The surface that this antibody covers on its target is a mixed one. At one end is a loop rich in charged side chains, both basic and acidic. At the other is a largely nonpolar stretch of proline, phenylalanine and leucine, bordered by a strand that presents a lysine and a valine. The heavy chain sits over the charged loop, and the light chain covers most of the rest. The target is a TGS domain protein from an unclassified member of Candidatus Bathyarchaeota, and the binder is an antibody Fv. The structures were computed, and the effects on binding, however plausible, are likewise predictions and not measurements.

Target sequence: MFKILNMIRVYTKEPGEREPSSKPFILRKDTTIMDLARQIHSDFYENFSYAKVWSKRLPFSPQKVGPAFILEDGDVVEIHTK
Starting antibody, heavy and light chains: VH: QVQLTESGPGLVAPSQSLSITCTVSGFSLTDYSVHWVRQPPGKGLEWLVVIRVTGITHYNSALKSRLSISKDNSKSQVFLKMNSLQTDDTAMYYCARNNVMDYWGQGTTLTVSS VL: DIELTQSPATLSVTPGDSVSLSCRASQSIDGSLHWYQQKSHESPRLLIKYALQSLSGIPSRFSGSGSGTDFTLSINSVETEDFGMYFCQQNYNFTLTFGGGTKLEIK

This is the structural model for those sequences.
Amino acid sequence: MFKILNMIRVYTKEPGEREPSSKPFILRKDTTIMDLARQIHSDFYENFSYAKVWSKRLPFSPQKVGPAFILEDGDVVEIHTK
Amino acid sequence: QVQLTESGPGLVAPSQSLSITCTVSGFSLTDYSVHWVRQPPGKGLEWLVVIRVTGITHYNSALKSRLSISKDNSKSQVFLKMNSLQTDDTAMYYCARNNVMDYWGQGTTLTVSS
Amino acid sequence: DIELTQSPATLSVTPGDSVSLSCRASQSIDGSLHWYQQKSHESPRLLIKYALQSLSGIPSRFSGSGSGTDFTLSINSVETEDFGMYFCQQNYNFTLTFGGGTKLEIK
Repeated sequence: MFKILNMIRVYTKEPGEREPSSKPFILRKDTTIMDLARQIHSDFYENFSYAKVWSKRLPFSPQKVGPAFILEDGDVVEIHTK
Repeated sequence: QVQLTESGPGLVAPSQSLSITCTVSGFSLTDYSVHWVRQPPGKGLEWLVVIRVTGITHYNSALKSRLSISKDNSKSQVFLKMNSLQTDDTAMYYCARNNVMDYWGQGTTLTVSS
Repeated sequence: DIELTQSPATLSVTPGDSVSLSCRASQSIDGSLHWYQQKSHESPRLLIKYALQSLSGIPSRFSGSGSGTDFTLSINSVETEDFGMYFCQQNYNFTLTFGGGTKLEIK
């Protein structure tokens, strides 16, 4: 297994689906929701509305978070567009 | 175990530059961002700047032209510089860890006076 | 920048009273609002993160509520050690801001 220095695994979930993606995005540490949106597709970045995140560090999951939310290893993200 | 400690000159004359250092222990600067926050005597908290784990920075828009931040991950140190000091820059200067500032230093006082 | 307006500026209370401190954001920040306590001559201390979650070691009399633009910190049965300043702070966008603070003082 890769022990990739300063990398995190973030899974995506499409609105309306029960399961997150089986394959994660491999991102640098300190990657934000907006950075992820851009990497998925420019439409997600340009039409961003909000994201829902499942994360161990949140008081409950999922929670709506803003564009500057910094992702951590194992987070699941559902991006919602306008 | 997590500690942040600010150190600085204490007293500086107007128009000169400030350099203050935040030394951290109990965590790595490759894992957590560090923020600078100041508090003038008897007043509220003013966020100044963050340096993110990757080195990306974001500045308070009103102070951006006078501030710079850098870090040395191997020395566990974060450096704040502020140019063109005036008397209203007199404040307690804190460094704090993370996007939700879960740990704060004890602060260092800067007095800007002739 | 997202402006945070705290009210009232000062609350004068007797120990045992229950109080609510208000923080209002100039735009929706969803749940990205955090509360700090600062006692005299001390550094700020994080009490509540993401509007609702009390940190470990924070007395249960402190609770947070709200989302969007209107947020509240509640203290049930204020104790003498609770007097001091309370600040809200947002990290919704890349430029963080604090509210102006509420002073909780003995009546």

Residues are numbered sequentially along each chain. In the starting model, heavy Arg52 formed a salt bridge with the target's Asp30 and a hydrogen bond to its backbone, while heavy Asp31 paired with the target's Lys29. Heavy Val53 also rested against Asp30. On the light chain, Tyr50 covered Leu58, Pro59 and Phe69, Leu52 met Phe60, and Gln53 met Pro59. Light Asp30 lay along Lys64, Tyr92 sat over Gly66 and Pro67, and Phe94 touched Thr32 and Ala68. This design was the first baseline.

The first candidate combined heavy Val53→Ile + light Tyr50→Val. Its predicted affinity decreased, and the baseline stayed as it was. Heavy Ile53 reached Lys29 as well as Asp30, a slightly broader contact than valine had made. Light Val50, however, gave up Leu58, Pro59 and Phe69 and kept only a marginal contact with Gln63. The loss of that aromatic contact may have outweighed the gain on the heavy chain, although the pair does not separate the two effects.

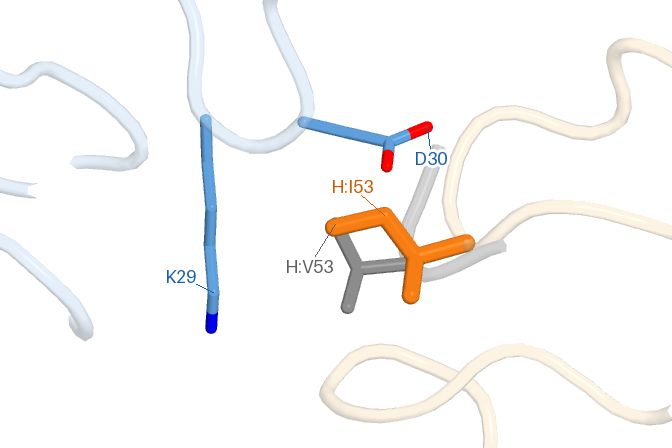
Heavy Val53→Ile beside the target's Lys29 and Asp30, with the old side chain in gray, the new one in orange and the target's residues in blue. The close-ups each come from a single predicted structure, whose polar contacts are dashed; only those that persist from model to model count as bonds in the text.

Next came heavy Asp31→Glu + heavy Thr54→Phe. Predicted affinity was essentially unchanged, and the baseline was retained. Glutamate kept the negative charge of aspartate, but its salt bridge with Lys29 was gone and only a slight contact remained. Phe54 lay against Arg28, where threonine had only grazed the loop. A new contact at one position may have offset a lost ion pair at the other.

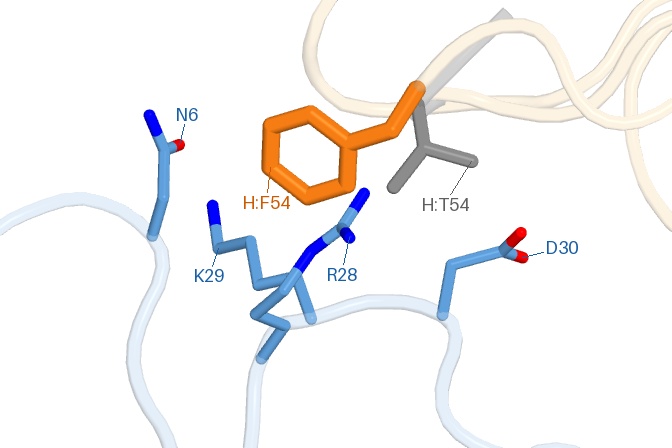
Heavy Thr54→Phe near the target's Asn6, Arg28, Lys29 and Asp30.

Light Tyr50→Asp + light Asn93→Gln was predicted to destabilize the complex strongly, so the baseline did not change. Tyr50 had covered Leu58, Pro59 and Phe69, while Asn93 had made only a minor contact with Ala68. Neither new side chain could be placed with confidence, so there are no new contacts to compare. A negative charge is poorly suited to a nonpolar patch, which may account for part of the large drop.

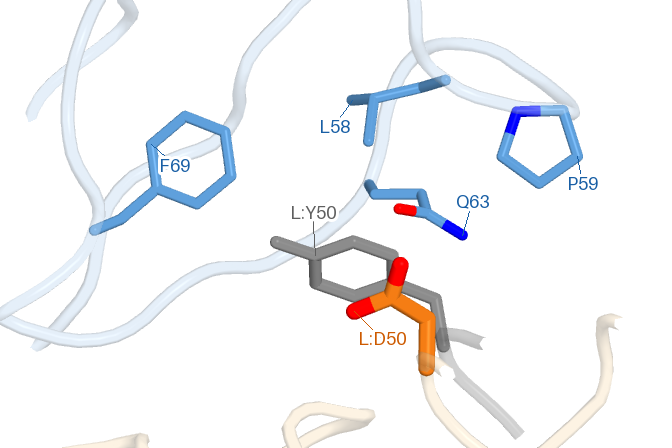
Light Tyr50→Asp near the target's Leu58, Pro59, Gln63 and Phe69.

The fourth candidate carried light Asp30→Met + light Gly31→Gln. Predicted affinity increased, and this design became the new baseline. Asp30 had touched only Lys64; Met30 lay against both Lys64 and the target's Tyr50. Gly31 had skimmed Gln63 and Lys64, whereas Gln31 formed two hydrogen bonds with the backbone of Lys64, one from its own backbone and one from its side chain. Nearby, light Gln53 gained contact with Phe60 and light Tyr92 with Val65. The longer nonpolar side chain and the added hydrogen bonds both plausibly helped, but their shares cannot be divided.

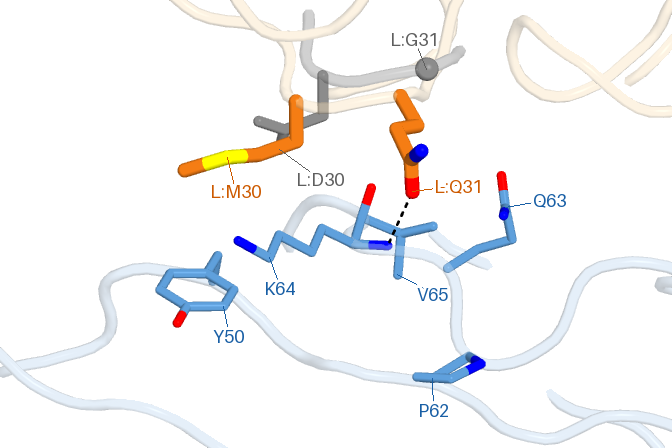
Light Asp30→Met and Gly31→Gln near the target's Tyr50, Pro62, Gln63, Lys64 and Val65.

With heavy Thr30→Ile + light Phe94→Tyr, predicted affinity barely moved, and the baseline was kept. Heavy Thr30 had made no lasting contact with the target; at Ile30, the antibody's backbone formed a hydrogen bond to Lys29. Light Tyr94 preserved the contacts of phenylalanine with Thr32 and Ala68 and added a hydrogen bond to Thr32. The contacts do not explain why these apparent gains brought no predicted benefit.

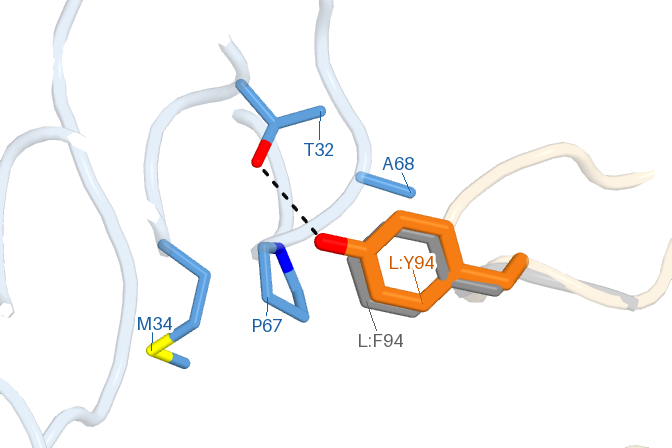
Light Phe94→Tyr near the target's Thr32, Met34, Pro67 and Ala68.

Heavy Asn99→Glu + light Tyr92→Gln followed, and predicted affinity fell. The baseline was not replaced. In it, light Tyr92 spread over Val65, Gly66 and Pro67, and its side chain made a hydrogen bond to the backbone of Ser49. Gln92 retained only the backbone-to-backbone hydrogen bond with Ala68. Heavy Glu99 gained contact with Ile70, and light Phe94 reached Met34, but heavy Asp31 lost its salt bridge with Lys29. Light Gln31 exchanged its Lys64 hydrogen bonds for one to Gln63. Losing the aromatic surface at light 92 is a likely contributor, though not an isolated one.

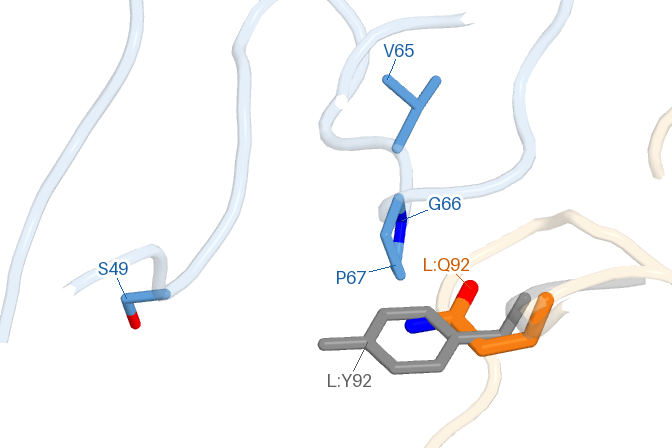
Light Tyr92→Gln near the target's Ser49, Val65, Gly66 and Pro67.

In the seventh candidate, heavy Arg52→Lys was joined by heavy Asn99→Val. The combination was predicted to destabilize the complex severely, leaving the baseline in place. Arg52 had held Asp30 through a salt bridge, close contact and a hydrogen bond to its backbone. Lysine is also positively charged, but neither it nor Val99 had a reliable modelled position. Keeping the charge may not be enough to replace arginine's several interactions, although the second substitution clouds that reading.

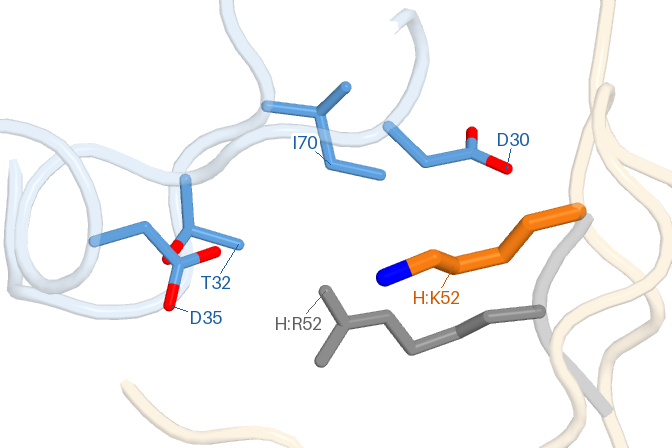
Heavy Arg52→Lys near the target's Asp30, Thr32, Asp35 and Ile70.

Heavy Asn99→Tyr + light Asn91→Ile gave another decrease in predicted affinity, and the baseline stood. Heavy Tyr99 made firmer contact with Ile70 than asparagine had, while light Ile91, like Asn91, did little more than brush Ala68. Elsewhere, light Phe94 gained Met34 but lost Thr32, and light Gln53 lost Phe60. These mixed changes do not clearly explain the result. They do show that a larger contact at one residue need not improve the complex as a whole.

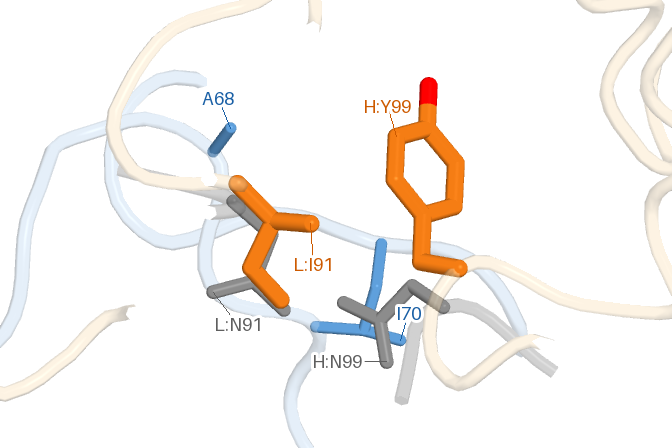
Heavy Asn99→Tyr and light Asn91→Ile near the target's Ala68 and Ile70.

Heavy Arg52→Lys appeared again, this time with light Gln31→Tyr. Predicted affinity dropped sharply, and the baseline was unaltered. The substitutions replaced the arginine that engaged Asp30 and the glutamine that hydrogen-bonded to the backbone of Lys64. Once more, the new side chains were not confidently placed. Two different pairs containing Lys52 had now fared very poorly, which suggests that arginine matters here, but neither pair tested the lysine alone.

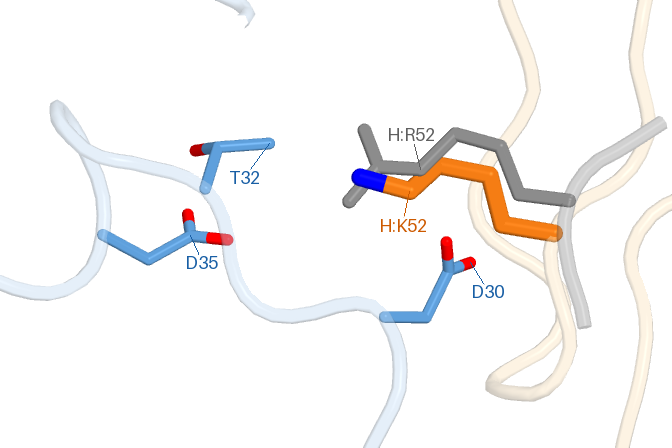
Heavy Arg52→Lys near the target's Asp30, Thr32 and Asp35.

The tenth candidate, heavy Val53→His + light Asn91→Thr, was also predicted to destabilize the complex by a large margin. The baseline carried on unchanged. Val53 had offered a small nonpolar surface to Asp30, and light Asn91 had made only a slight contact with Ala68. The model gave no dependable placement for either replacement. Histidine is larger and more polar than valine, but without trustworthy contacts the cause remains open.

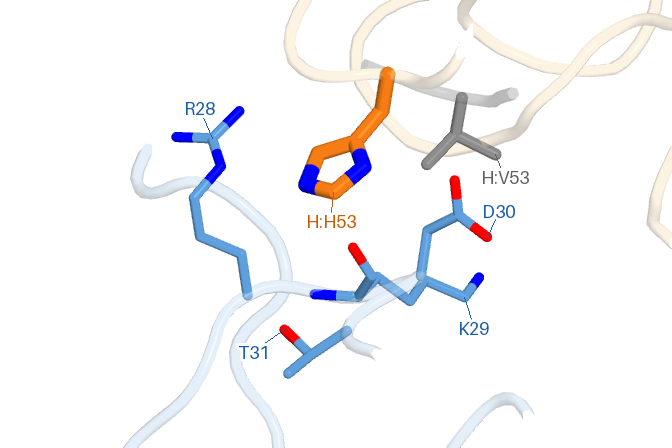
Heavy Val53→His near the target's Arg28, Lys29, Asp30 and Thr31.

For heavy Thr54→Ile + light Asn93→Ile, predicted affinity declined, and the baseline remained. Both isoleucines found a neighbor: heavy Ile54 lay on Arg28, and light Ile93 on Pro67. At the same time, light Tyr50 lost Leu58 and light Phe94 lost Thr32. Those losses may have cancelled the new nonpolar contacts, but the pair does not show which substitution was responsible.

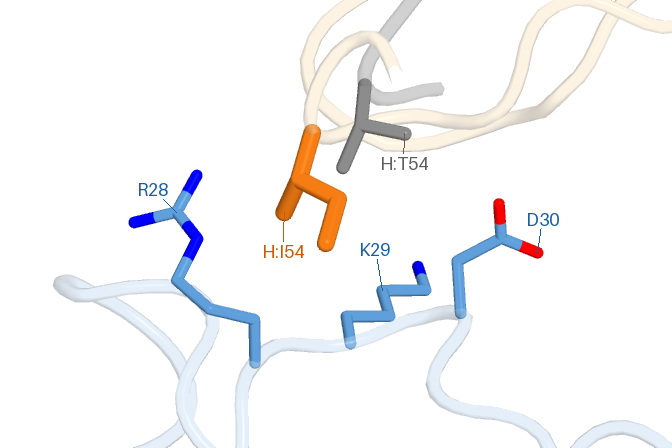
Heavy Thr54→Ile near the target's Arg28, Lys29 and Asp30.

Heavy Thr54→Tyr was the only substitution in the twelfth candidate. It was predicted to stabilize the complex, and it became part of the baseline. Threonine had made only light contact with Lys29 and Asp30; tyrosine lay across Arg28, Lys29 and Asp30 together. A large aromatic ring with a polar hydroxyl plausibly suits this charged loop better than a small side chain. Here the predicted gain can be assigned to a single change.

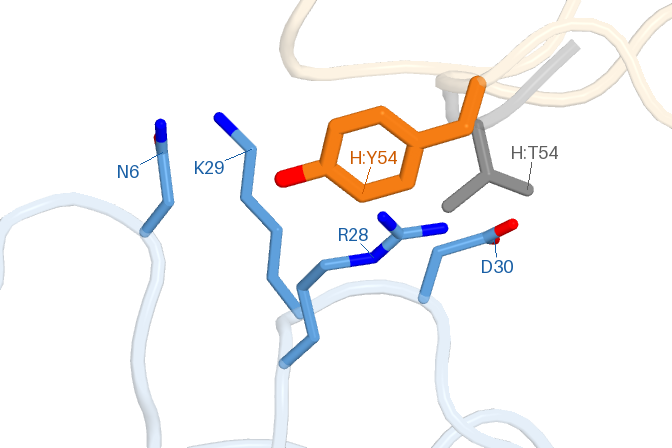
Heavy Thr54→Tyr near the target's Asn6, Arg28, Lys29 and Asp30.

Light Lys49→Thr + light Phe94→Leu then brought a steep fall in predicted affinity, and the baseline was preserved. Lys49, a framework residue, had only grazed Arg57, and Thr49 made no lasting contact. Leu94 still met Ala68 but lost Thr32. On the heavy chain, Arg52 gained a salt bridge with Asp35 but no longer lay against Asp30, Tyr54 lost Lys29, and the backbone hydrogen bond from Thr30 to Lys29 disappeared. Asn99 gained a hydrogen bond to the backbone of Ala68, and light Leu52 reached Pro59. Replacing an aromatic ring with a smaller side chain may have contributed, but the two substitutions were not separated.

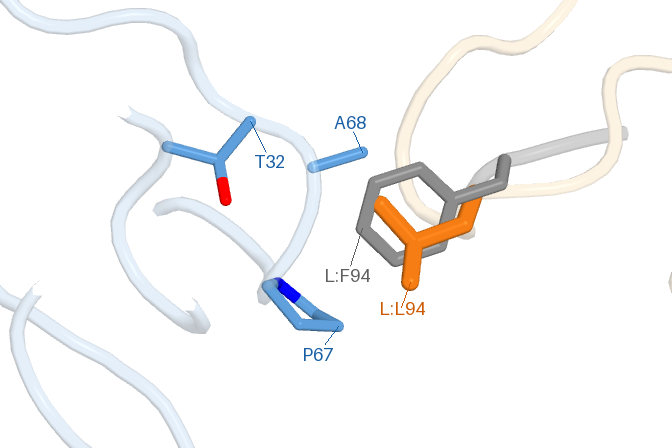
Light Phe94→Leu near the target's Thr32, Pro67 and Ala68.

The next candidate paired light Tyr50→Val + light Tyr92→Phe. Predicted affinity rose, and both substitutions entered the baseline. Val50 exchanged Leu58, Val65 and Phe69 for Phe60 and Gln63. Phe92 kept Val65, Gly66, Pro67 and the backbone hydrogen bond with Ala68, losing only the side-chain hydrogen bond to the backbone of Ser49. Light Gln31 gained Phe60 but lost its backbone-to-backbone bond with Lys64, and light Phe94 gained Met34. The retained aromatic surface at light 92 fits the favorable result, though its effect cannot be separated from that of Val50.

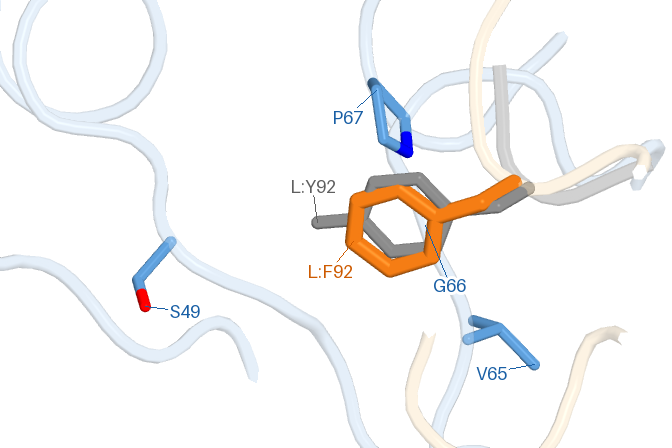
Light Tyr92→Phe near the target's Ser49, Val65, Gly66 and Pro67.

Light Gln31→Tyr + light Gln53→Thr was predicted to weaken binding, and the baseline held. Tyr31 stayed against Phe60 but lost the side-chain hydrogen bond to the backbone of Lys64. Thr53 retained only a faint contact with Pro59. Light Val50 also lost Phe60, and light Phe92 lost Val65, while heavy Arg52 gained a salt bridge with Asp35. The poorer light-chain contacts offer a reasonable explanation for the decline.

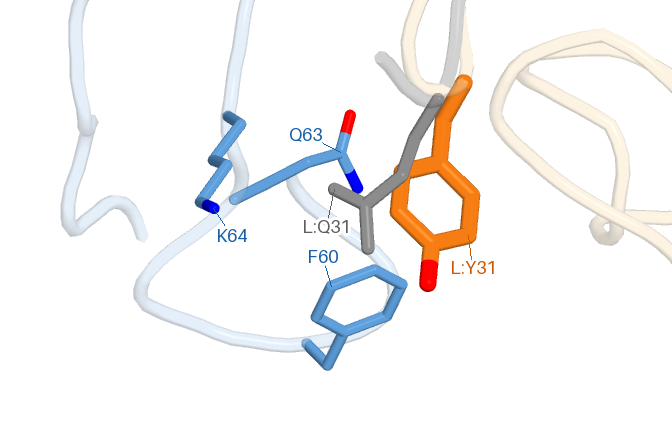
Light Gln31→Tyr near the target's Phe60, Gln63 and Lys64.

Heavy Val53→Ile returned, now with light Ala51→Val. Predicted affinity increased, and this design became the baseline. Ile53 extended the contact from Asp30 to Lys29, while residue 51 on the light chain made no lasting contact either before or after. The backbone hydrogen bond from heavy Thr30 to Lys29 was lost. Isoleucine's larger nonpolar surface may have helped, but an indirect effect of Val51 cannot be excluded.

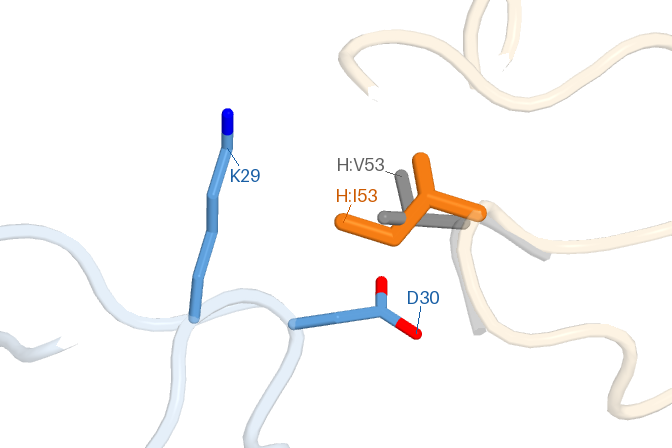
Heavy Val53→Ile near the target's Lys29 and Asp30.

The last candidate combined light Met30→Phe + light Val50→Tyr. It was predicted to destabilize the complex, so the baseline was left intact. Phe30 reproduced methionine's contacts with the target's Tyr50 and Lys64. Tyr50 on the light chain kept Gln63 and gained Phe69 but lost Phe60. Light Gln31 also lost Phe60, although it regained a backbone-to-backbone hydrogen bond with Lys64. Weaker coverage of Phe60 may explain the decrease.

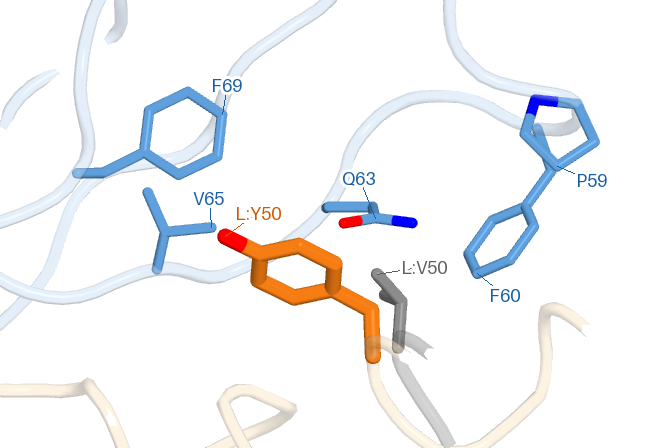
Light Val50→Tyr near the target's Pro59, Phe60, Gln63, Val65 and Phe69.

The best design overall was therefore the one carrying heavy Val53→Ile and Thr54→Tyr with light Asp30→Met, Gly31→Gln, Tyr50→Val, Ala51→Val and Tyr92→Phe. Its predicted affinity was far higher than that of the starting antibody, and its modelled interface was confident.

Final antibody, heavy and light chains: VH: QVQLTESGPGLVAPSQSLSITCTVSGFSLTDYSVHWVRQPPGKGLEWLVVIRIYGITHYNSALKSRLSISKDNSKSQVFLKMNSLQTDDTAMYYCARNNVMDYWGQGTTLTVSS VL: DIELTQSPATLSVTPGDSVSLSCRASQSIMQSLHWYQQKSHESPRLLIKVVLQSLSGIPSRFSGSGSGTDFTLSINSVETEDFGMYFCQQNFNFTLTFGGGTKLEIK

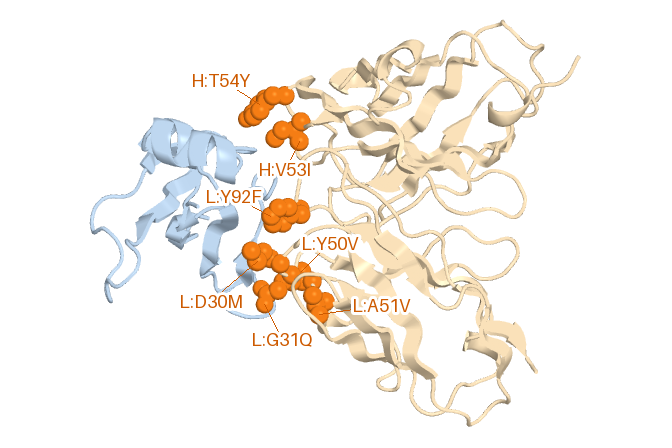
The whole final complex, with the target in pale blue, the antibody in pale orange and the side chains that differ from the start as orange spheres.

On the heavy chain, the predictions favor a binder that meets the target's charged loop with matching charges and broad side chains. Arg52 engaged Asp30, and both pairs containing lysine there fared far worse. Asp31 paired with Lys29; glutamate lost that salt bridge, although its candidate came out even. At heavy 54, tyrosine has the clearest support because it was tested alone, whereas phenylalanine and isoleucine brought no gain in their pairs. Isoleucine at heavy 53 is promising but dependent on its partners, having appeared in one weaker and one stronger candidate. Histidine there belonged to a much weaker one. Glutamate, valine and tyrosine at heavy 99 all came in losing pairs, so asparagine is the cautious choice.

On the light chain, the favored pattern is nonpolar contact combined with hydrogen bonding to the strand. Met30 and Gln31 served Tyr50 and Lys64 of the target well as a pair, while tyrosine at light 31 was in two weaker candidates. Light 92 favors an aromatic residue: phenylalanine was in a successful pair and glutamine in a poor one. Light 94 also appears to need an aromatic ring, since tyrosine was neutral and leucine accompanied a large loss. At light 50, valine's value depended on context, and aspartate is best avoided over so nonpolar a patch. The predictions also advise caution at light 91 and 93, where no tested replacement was in an improved candidate. Above all, a new contact is worth having only if the surrounding ones survive it.